# Nanobody substitutions at the FlgN interface

The target is the flagellar biosynthesis protein FlgN from Thermodesulfobacteriota.

Target sequence: MVRKELIELKETLEKEKKALMKGAIEEILKWASYKARLANSLKDKNDFTKEEQEMLEEIFRINEKNKMIIQAGLNFVEEAYSFLTNIFCQQETYGKVPQQPPRVISKSA

Starting nanobody sequence: QVQLQESGGGLVQPGGSLRLSCAASGFTIRTADMSWVRQAPGEGREWVSAIRAGSGTTYYADSVKGRFTIARDNVKNTLYLLMDSLKSDDTAVYYCARELTLEPGGISIKIWGQGTQVTVSS

Structure prediction before any mutation:
């Protein structure tokens, strides 16, 4: 069985892809925001089953493809992604080992 | 199927060296953000090192910087942690992790290996 949050995350990525292909900017922002919320709810889980890990790999591949579409497409979409990243980006964890490696805050240069 | 299998742990004297391996299957390690995380007895998990997908940029926790080296072998699809100048504080179970980073926000979801024990004692 695969937990609902993973199924929803995959569906959200497919909807993001569809919005990207249409250039529907407001839909792109909507689905990218849902993606970030779902990912945040999953970030500390360490009990994924083999089936769930396979779905995570598929989720990752779809997400990378969507990023390539954005990079090839519109500067406006990249600016919107940068804006959303600033909203969801947490300051680096002071004095703690990060839950993630020290991440280049994408595009925040 | 996605699998991460750590090996290379063992008992070593202070000042000694070890090489940990993490054999990956079901995905290509070159295109993955990968990390090492350790858990000492009675403690929480501590991030140790990471290597970025593609570029191979490496990152280290201050506690291991200069002593540990993360590396990958894209032909063998294997991640390594080369540990030098080992101290008793390095005693822990070492886990390999695949980091699934999603944008926006750079939020990471992790797939873990089963771990390998490293014991540094005199």

All structures and binding outcomes here are computed estimates, and none has been tested experimentally.

## CDR3 and its neighboring loops

The first candidate makes A50M/R98Y/E99W in the starting nanobody, which serves as the current lead (numbering is sequential along each chain). A50 in CDR2 rests against target P101. In CDR3, R98 forms a salt bridge with target E57, and E99 has no stable partner.

The predicted affinity of this variant comes out far behind the current lead, and the model finds no reliable binding pose. Losing the salt bridge or adding so much bulk could be responsible, but the effects cannot be separated.

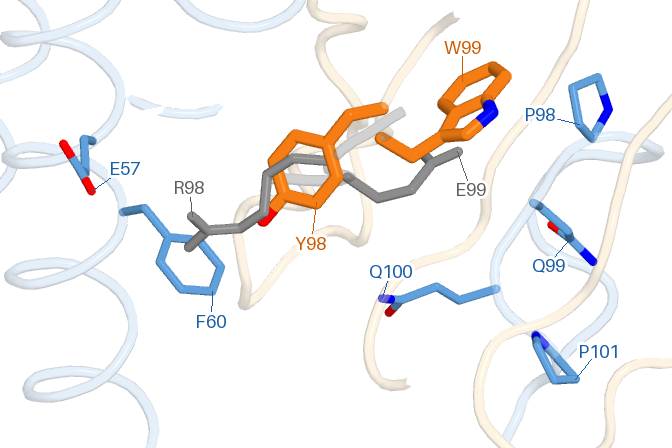
Binder R98Y and E99W near target E57, F60 and P101, with old side chains in gray, new ones in orange and target residues in blue. In every panel, a dashed line is a polar contact in that particular model; the discussion ignores those that don't recur across predictions.

L100N replaces a CDR3 leucine that lies against L56 and F60 on a target helix. Introduced into this binder, it is a neutral change for predicted binding and is not kept. The pose shifts, and N100 retains target F60 but loses L56, suggesting that this position does not need a fully hydrophobic side chain.

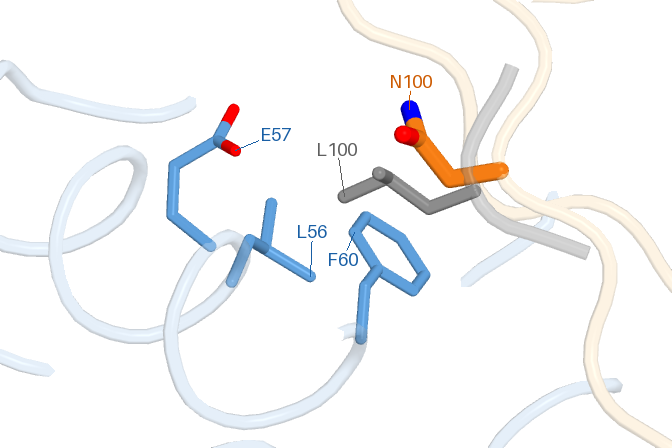
Binder L100N beside target L56, E57 and F60.

L102F/E103M alters the middle of CDR3. L102 sits among target L9, A39 and N63, while E103 contacts target K67 and makes a backbone hydrogen bond to K35. With this pair, computed binding is flat against the current lead, which stays.

In a shifted pose, F102 keeps the leucine's partners and adds target I59. M103 trades target K67 for Y81 and preserves the backbone bond. There appears to be room for an aromatic ring, although the pair brings no net benefit.

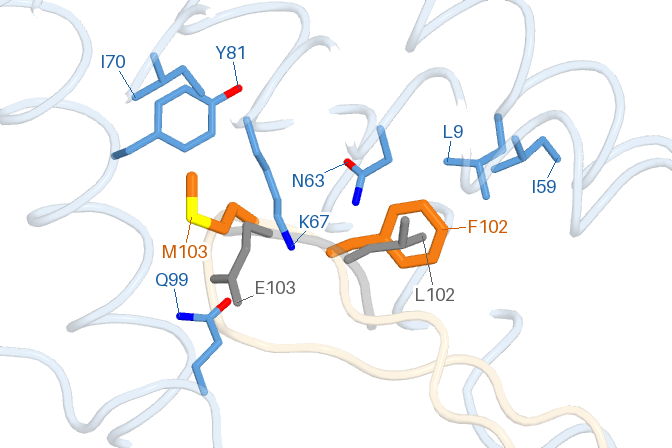
Binder L102F/E103M among target L9, I59, N63, K67 and Y81.

L102D/P104R/I109L changes the same leucine along with P104, which touches target A32, Y81, L84 and T85, and I109, which nestles among target A39, L42, F48 and L56. Set against the current lead, the variant falls far behind in predicted affinity. No dependable complex emerges. Placing charges on largely nonpolar surfaces is a likely cause, though the altered branching at 109 may also matter.

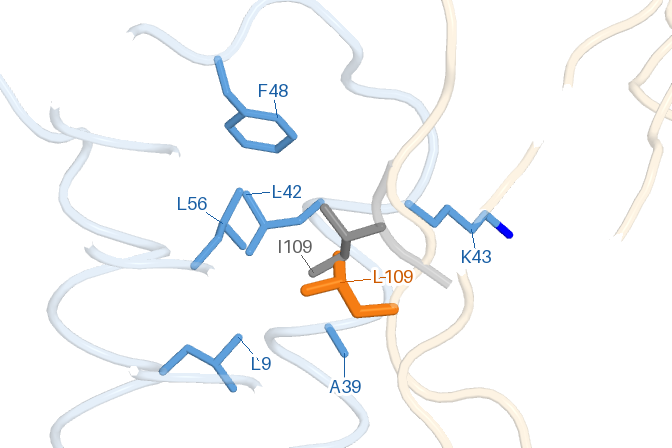
Binder I109L surrounded by target A39, L42, F48 and L56.

G105A adds a methyl group to a CDR3 glycine whose backbone hydrogen-bonds to target T85. The substitution is neutral for modeled binding and is not adopted. The binder shifts, A105 only grazes target A36, and both the T85 bond and the contact between binder L100 and target L56 disappear. That hydrogen bond therefore seems dispensable.

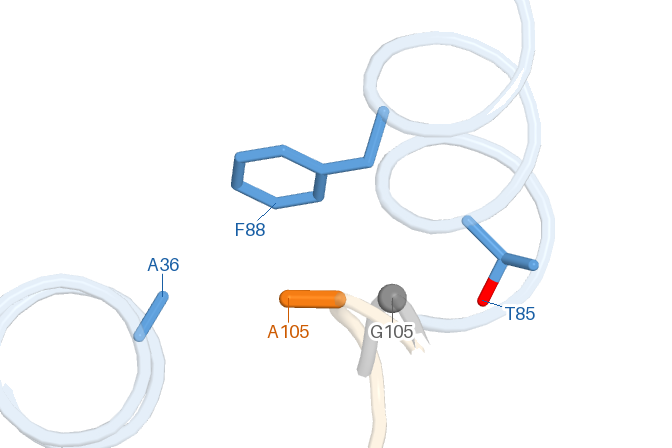
Binder G105A with target A36, T85 and F88.

T101L puts a larger, nonpolar side chain in place of a CDR3 threonine that leans on target R103. Predicted binding is down relative to the current lead, and the binder cannot be placed with confidence. Threonine's small size, branching or hydroxyl may help shape the loop, but the contacts do not establish a cause.

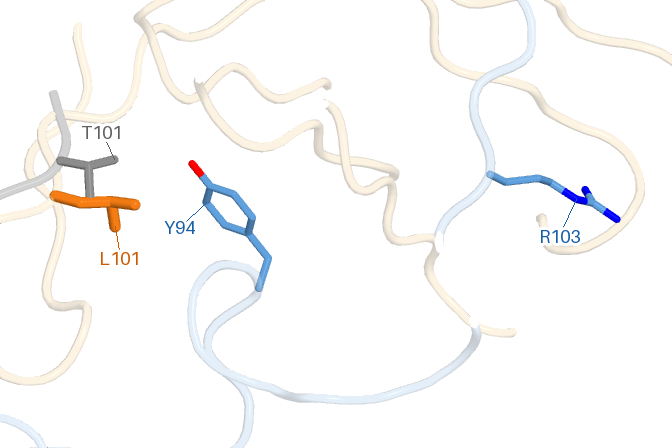
Binder T101L near target Y94 and R103.

## The target's F60 helix and F48 loop

F27L/R98K changes a CDR1 phenylalanine that just brushes target E57, together with the arginine that pairs with that glutamate. The variant's computed affinity comes out even with the current lead, which is retained.

L27 has no persistent contact, and K98 gives up the salt bridge for a marginal touch on target F60. Elsewhere, framework R45 picks up target N46. The salt bridge is apparently not essential, or its loss is offset.

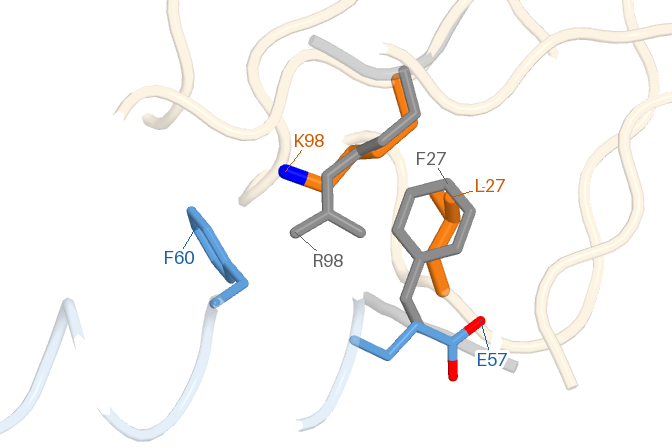
Binder F27L/R98K beside target E57 and F60.

L100Q/I111R replaces CDR3 residues that share target L56: L100 also reaches target F60, and I111 reaches target Q53. The pair is a large setback for predicted binding and yields no trustworthy pose. Since an amide is tolerated in L100N, suspicion falls on the charged R111 beside target L56, although glutamine's extra length could also contribute.

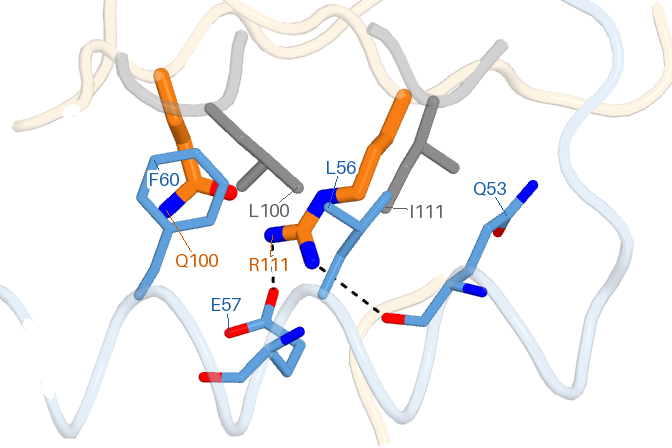
Binder L100Q/I111R along target Q53, L56, E57 and F60.

E99V/I109W changes a glutamate without a regular target partner and the isoleucine seated among target A39, L42, F48 and L56. Modeled binding is sharply down against the current lead, with no well-defined complex. Tryptophan may be too large for this hydrophobic patch, though an effect of V99 on loop shape cannot be excluded.

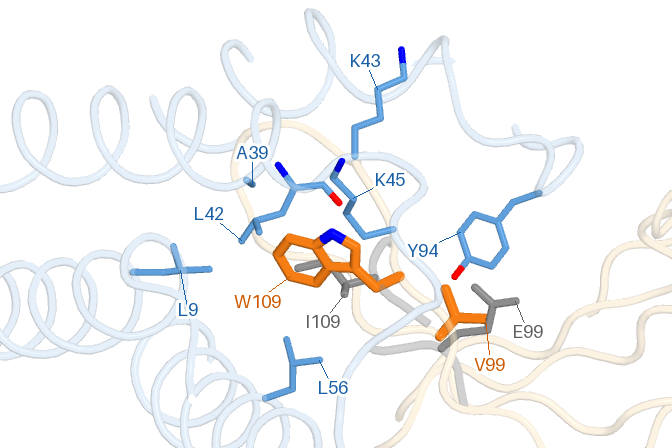
Binder E99V/I109W with target A39, L42, L56 and Y94.

L100D/G105R introduces charges at the leucine facing target L56 and F60 and at the glycine bonded to target T85. The expected affinity comes out far behind the current lead, and the pose is unresolved. Aspartate might be repelled by nearby target E57 and E64, and arginine might crowd the turn of the loop. Neither is tested alone.

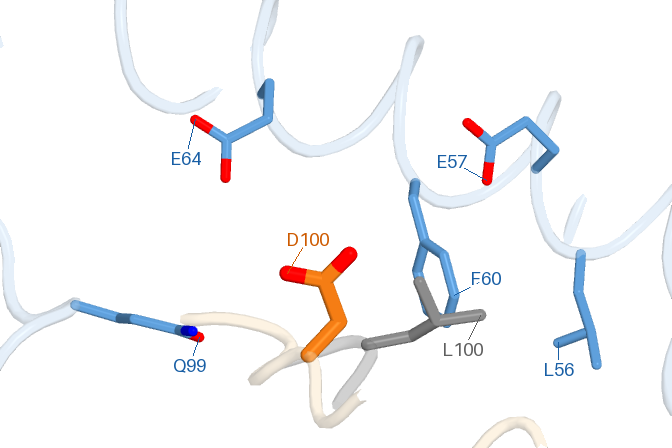
Binder L100D near target L56, E57, F60 and E64.

K110S shortens a CDR3 lysine that only skims K45 and F48 in a target loop. It is a neutral change for predicted binding, so the current lead stands.

S110 still lightly touches target F48. As the pose adjusts, binder R98 gains target F60, and binder L100 exchanges target L56 for I59. The lysine seems to contribute little, as its peripheral contacts would suggest.

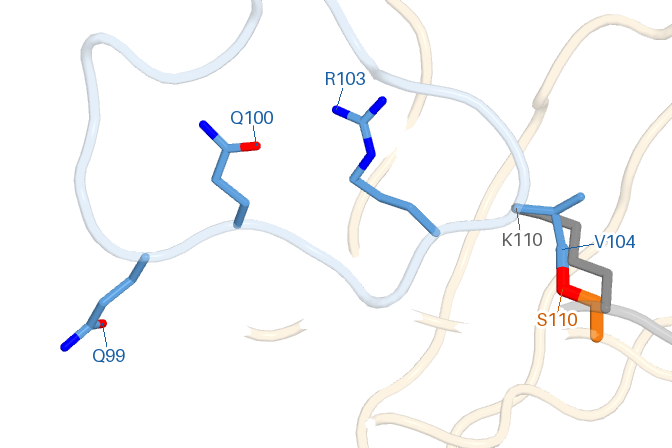
Binder K110S with target Q99, Q100, R103 and V104.

L100V/K110Y makes that peripheral lysine aromatic and shortens the leucine lying on target L56 and F60. Computed binding is down versus the current lead, and no reliable pose is available to explain why. Valine branches close to the backbone and may lack the reach of leucine or asparagine, but the bulky tyrosine could equally be responsible.

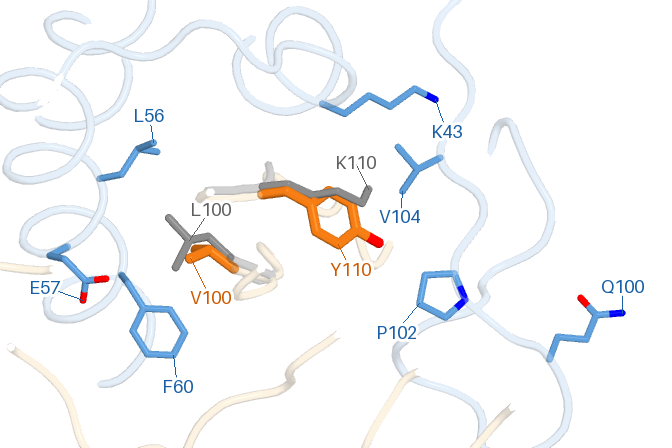
Binder L100V/K110Y near target K43, L56, E57 and F60.

L100R changes only the leucine over target L56 and F60. The variant's predicted affinity comes out behind the current lead, and its placement is uncertain. Despite the acidic residues on this target helix, a long cationic side chain appears to fit less well than the more compact leucine or asparagine.

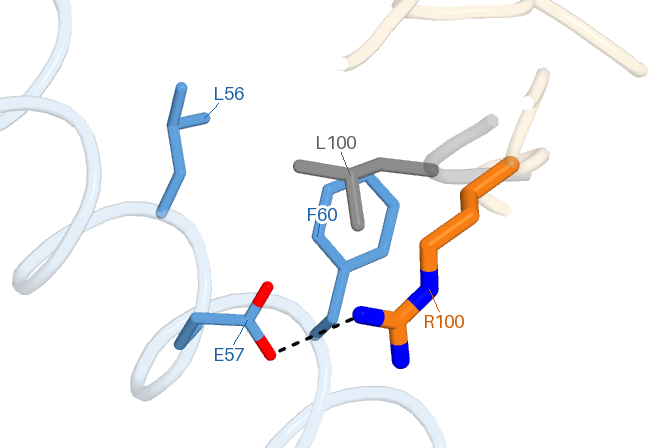
Binder L100R facing target L56, E57 and F60.

## The CDR3 tip and the helices around it

G105P constrains the backbone at the glycine that hydrogen-bonds to target T85. Introduced into this binder, it is an improvement for predicted binding, and the candidate becomes the current lead.

The pose moves, and P105 settles against target K35 and A36. The backbone bond to K35 passes from binder E103 to P104, which leaves target L84. Binder L102 swaps target A39 for I59, and framework R45 meets target N46. The proline may help by packing against the helix or by reseating the loop.

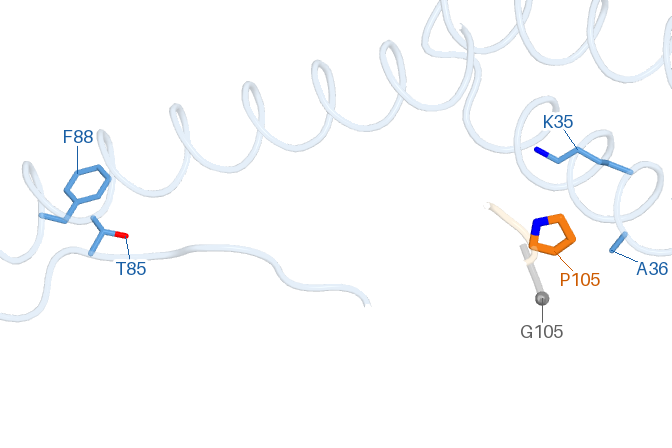
Binder G105P with target K35, A36, T85 and F88.

L100N/L102F/S108T is built on the P105 lead. Here L100 contacts target L56, E57 and F60, L102 contacts target L9, I59 and N63, and S108 scarcely reaches target K43. With these substitutions, predicted binding is up by a large margin, and all are carried into the current lead.

N100 stays on target F60 and hydrogen-bonds to N63 and E64. F102 keeps the leucine's partners and adds target K35, A39 and F60, while T108 remains marginal. In the shifted pose, binder V2 gains packing and a backbone hydrogen bond with target E54, and binder F27 meets target E57. Binder P104 loses its K35 bond and its contact with target I70.

An amide matched to polar helix residues and a ring filling the space between helices plausibly explain the gain. No substitution can take sole credit, however. L100N and L102F each appear in an earlier neutral candidate, so their value may depend on each other, on T108 or on the P105 background.

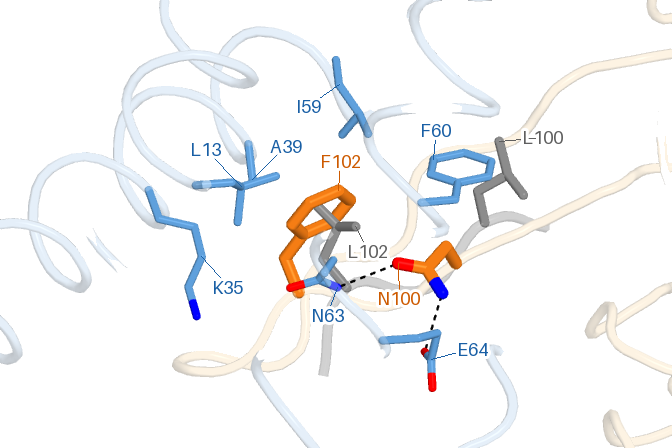
Binder L100N and L102F among target K35, A39, I59, F60, N63 and E64.

Y59R/P105G changes a CDR2 tyrosine that has no lasting target contact in the current lead, and returns the proline touching target A36 to glycine. The variant's predicted affinity comes out ahead of the current lead, and both substitutions are kept.

Neither new residue holds a consistent contact, though binder P104 now rests on target A36. The contacts do little to explain the gain, which could come from either substitution. Proline at 105 is evidently not required in this background.

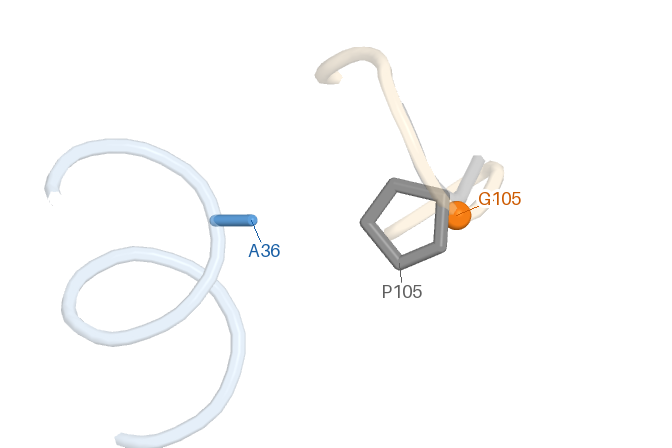
Binder P105G beside target A36.

## The interface as a whole

The best design overall carries Y59R/L100N/L102F/S108T. It is predicted to bind far better than the starting nanobody, and its interface is modeled with confidence.

Final nanobody sequence: QVQLQESGGGLVQPGGSLRLSCAASGFTIRTADMSWVRQAPGEGREWVSAIRAGSGTTRYADSVKGRFTIARDNVKNTLYLLMDSLKSDDTAVYYCARENTFEPGGITIKIWGQGTQVTVSS

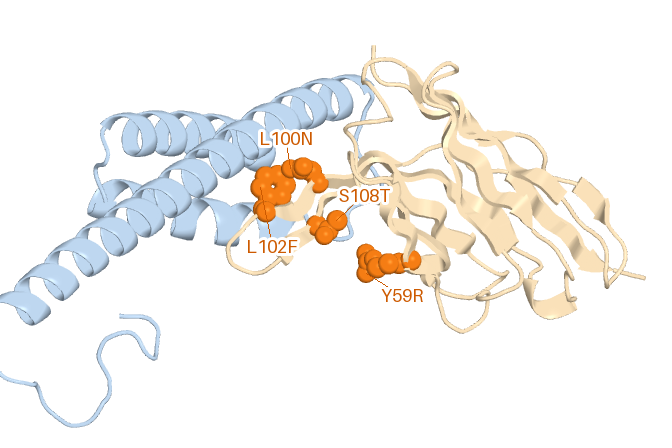
The whole final complex, with the target in pale blue, the binder in pale orange and side chains that differ from the start as orange spheres.

The predictions favor a binder whose CDR3 covers the target's helical surface around A39, L56 and F60. They prefer an aromatic ring at binder position 102, reaching target L9, I59 and F60, in combination with a compact, neutral amide at 100 that bonds to target N63 and E64. Medium-sized aliphatic residues complete the core: binder I107 lies along target A36 to K43, I109 meets target L42, F48 and L56, and I111 covers target Q53, L56 and F60.

Around this core, the backbone of binder T101 bonds to target N63 and K67, that of binder E103 bonds to target K35, and binder P104 rests on target A32 and A36. Binder V2, F27 and R98 gather around target E57, while framework R45 and W112 meet the target loop at N46. There appears to be some latitude for lysine at binder position 98, for glycine, alanine or proline at 105, and for serine at 110.

The predictions most directly disfavor arginine at binder position 100 and leucine at 101. Combined substitutions argue, less decisively, against aspartate at 100 or 102, arginine at 104, 105 or 111, and bulky aromatics at 98, 99 or 109. Overall, they favor keeping new charges out of the nonpolar core and revisiting neutral substitutions in combination once the loop has shifted.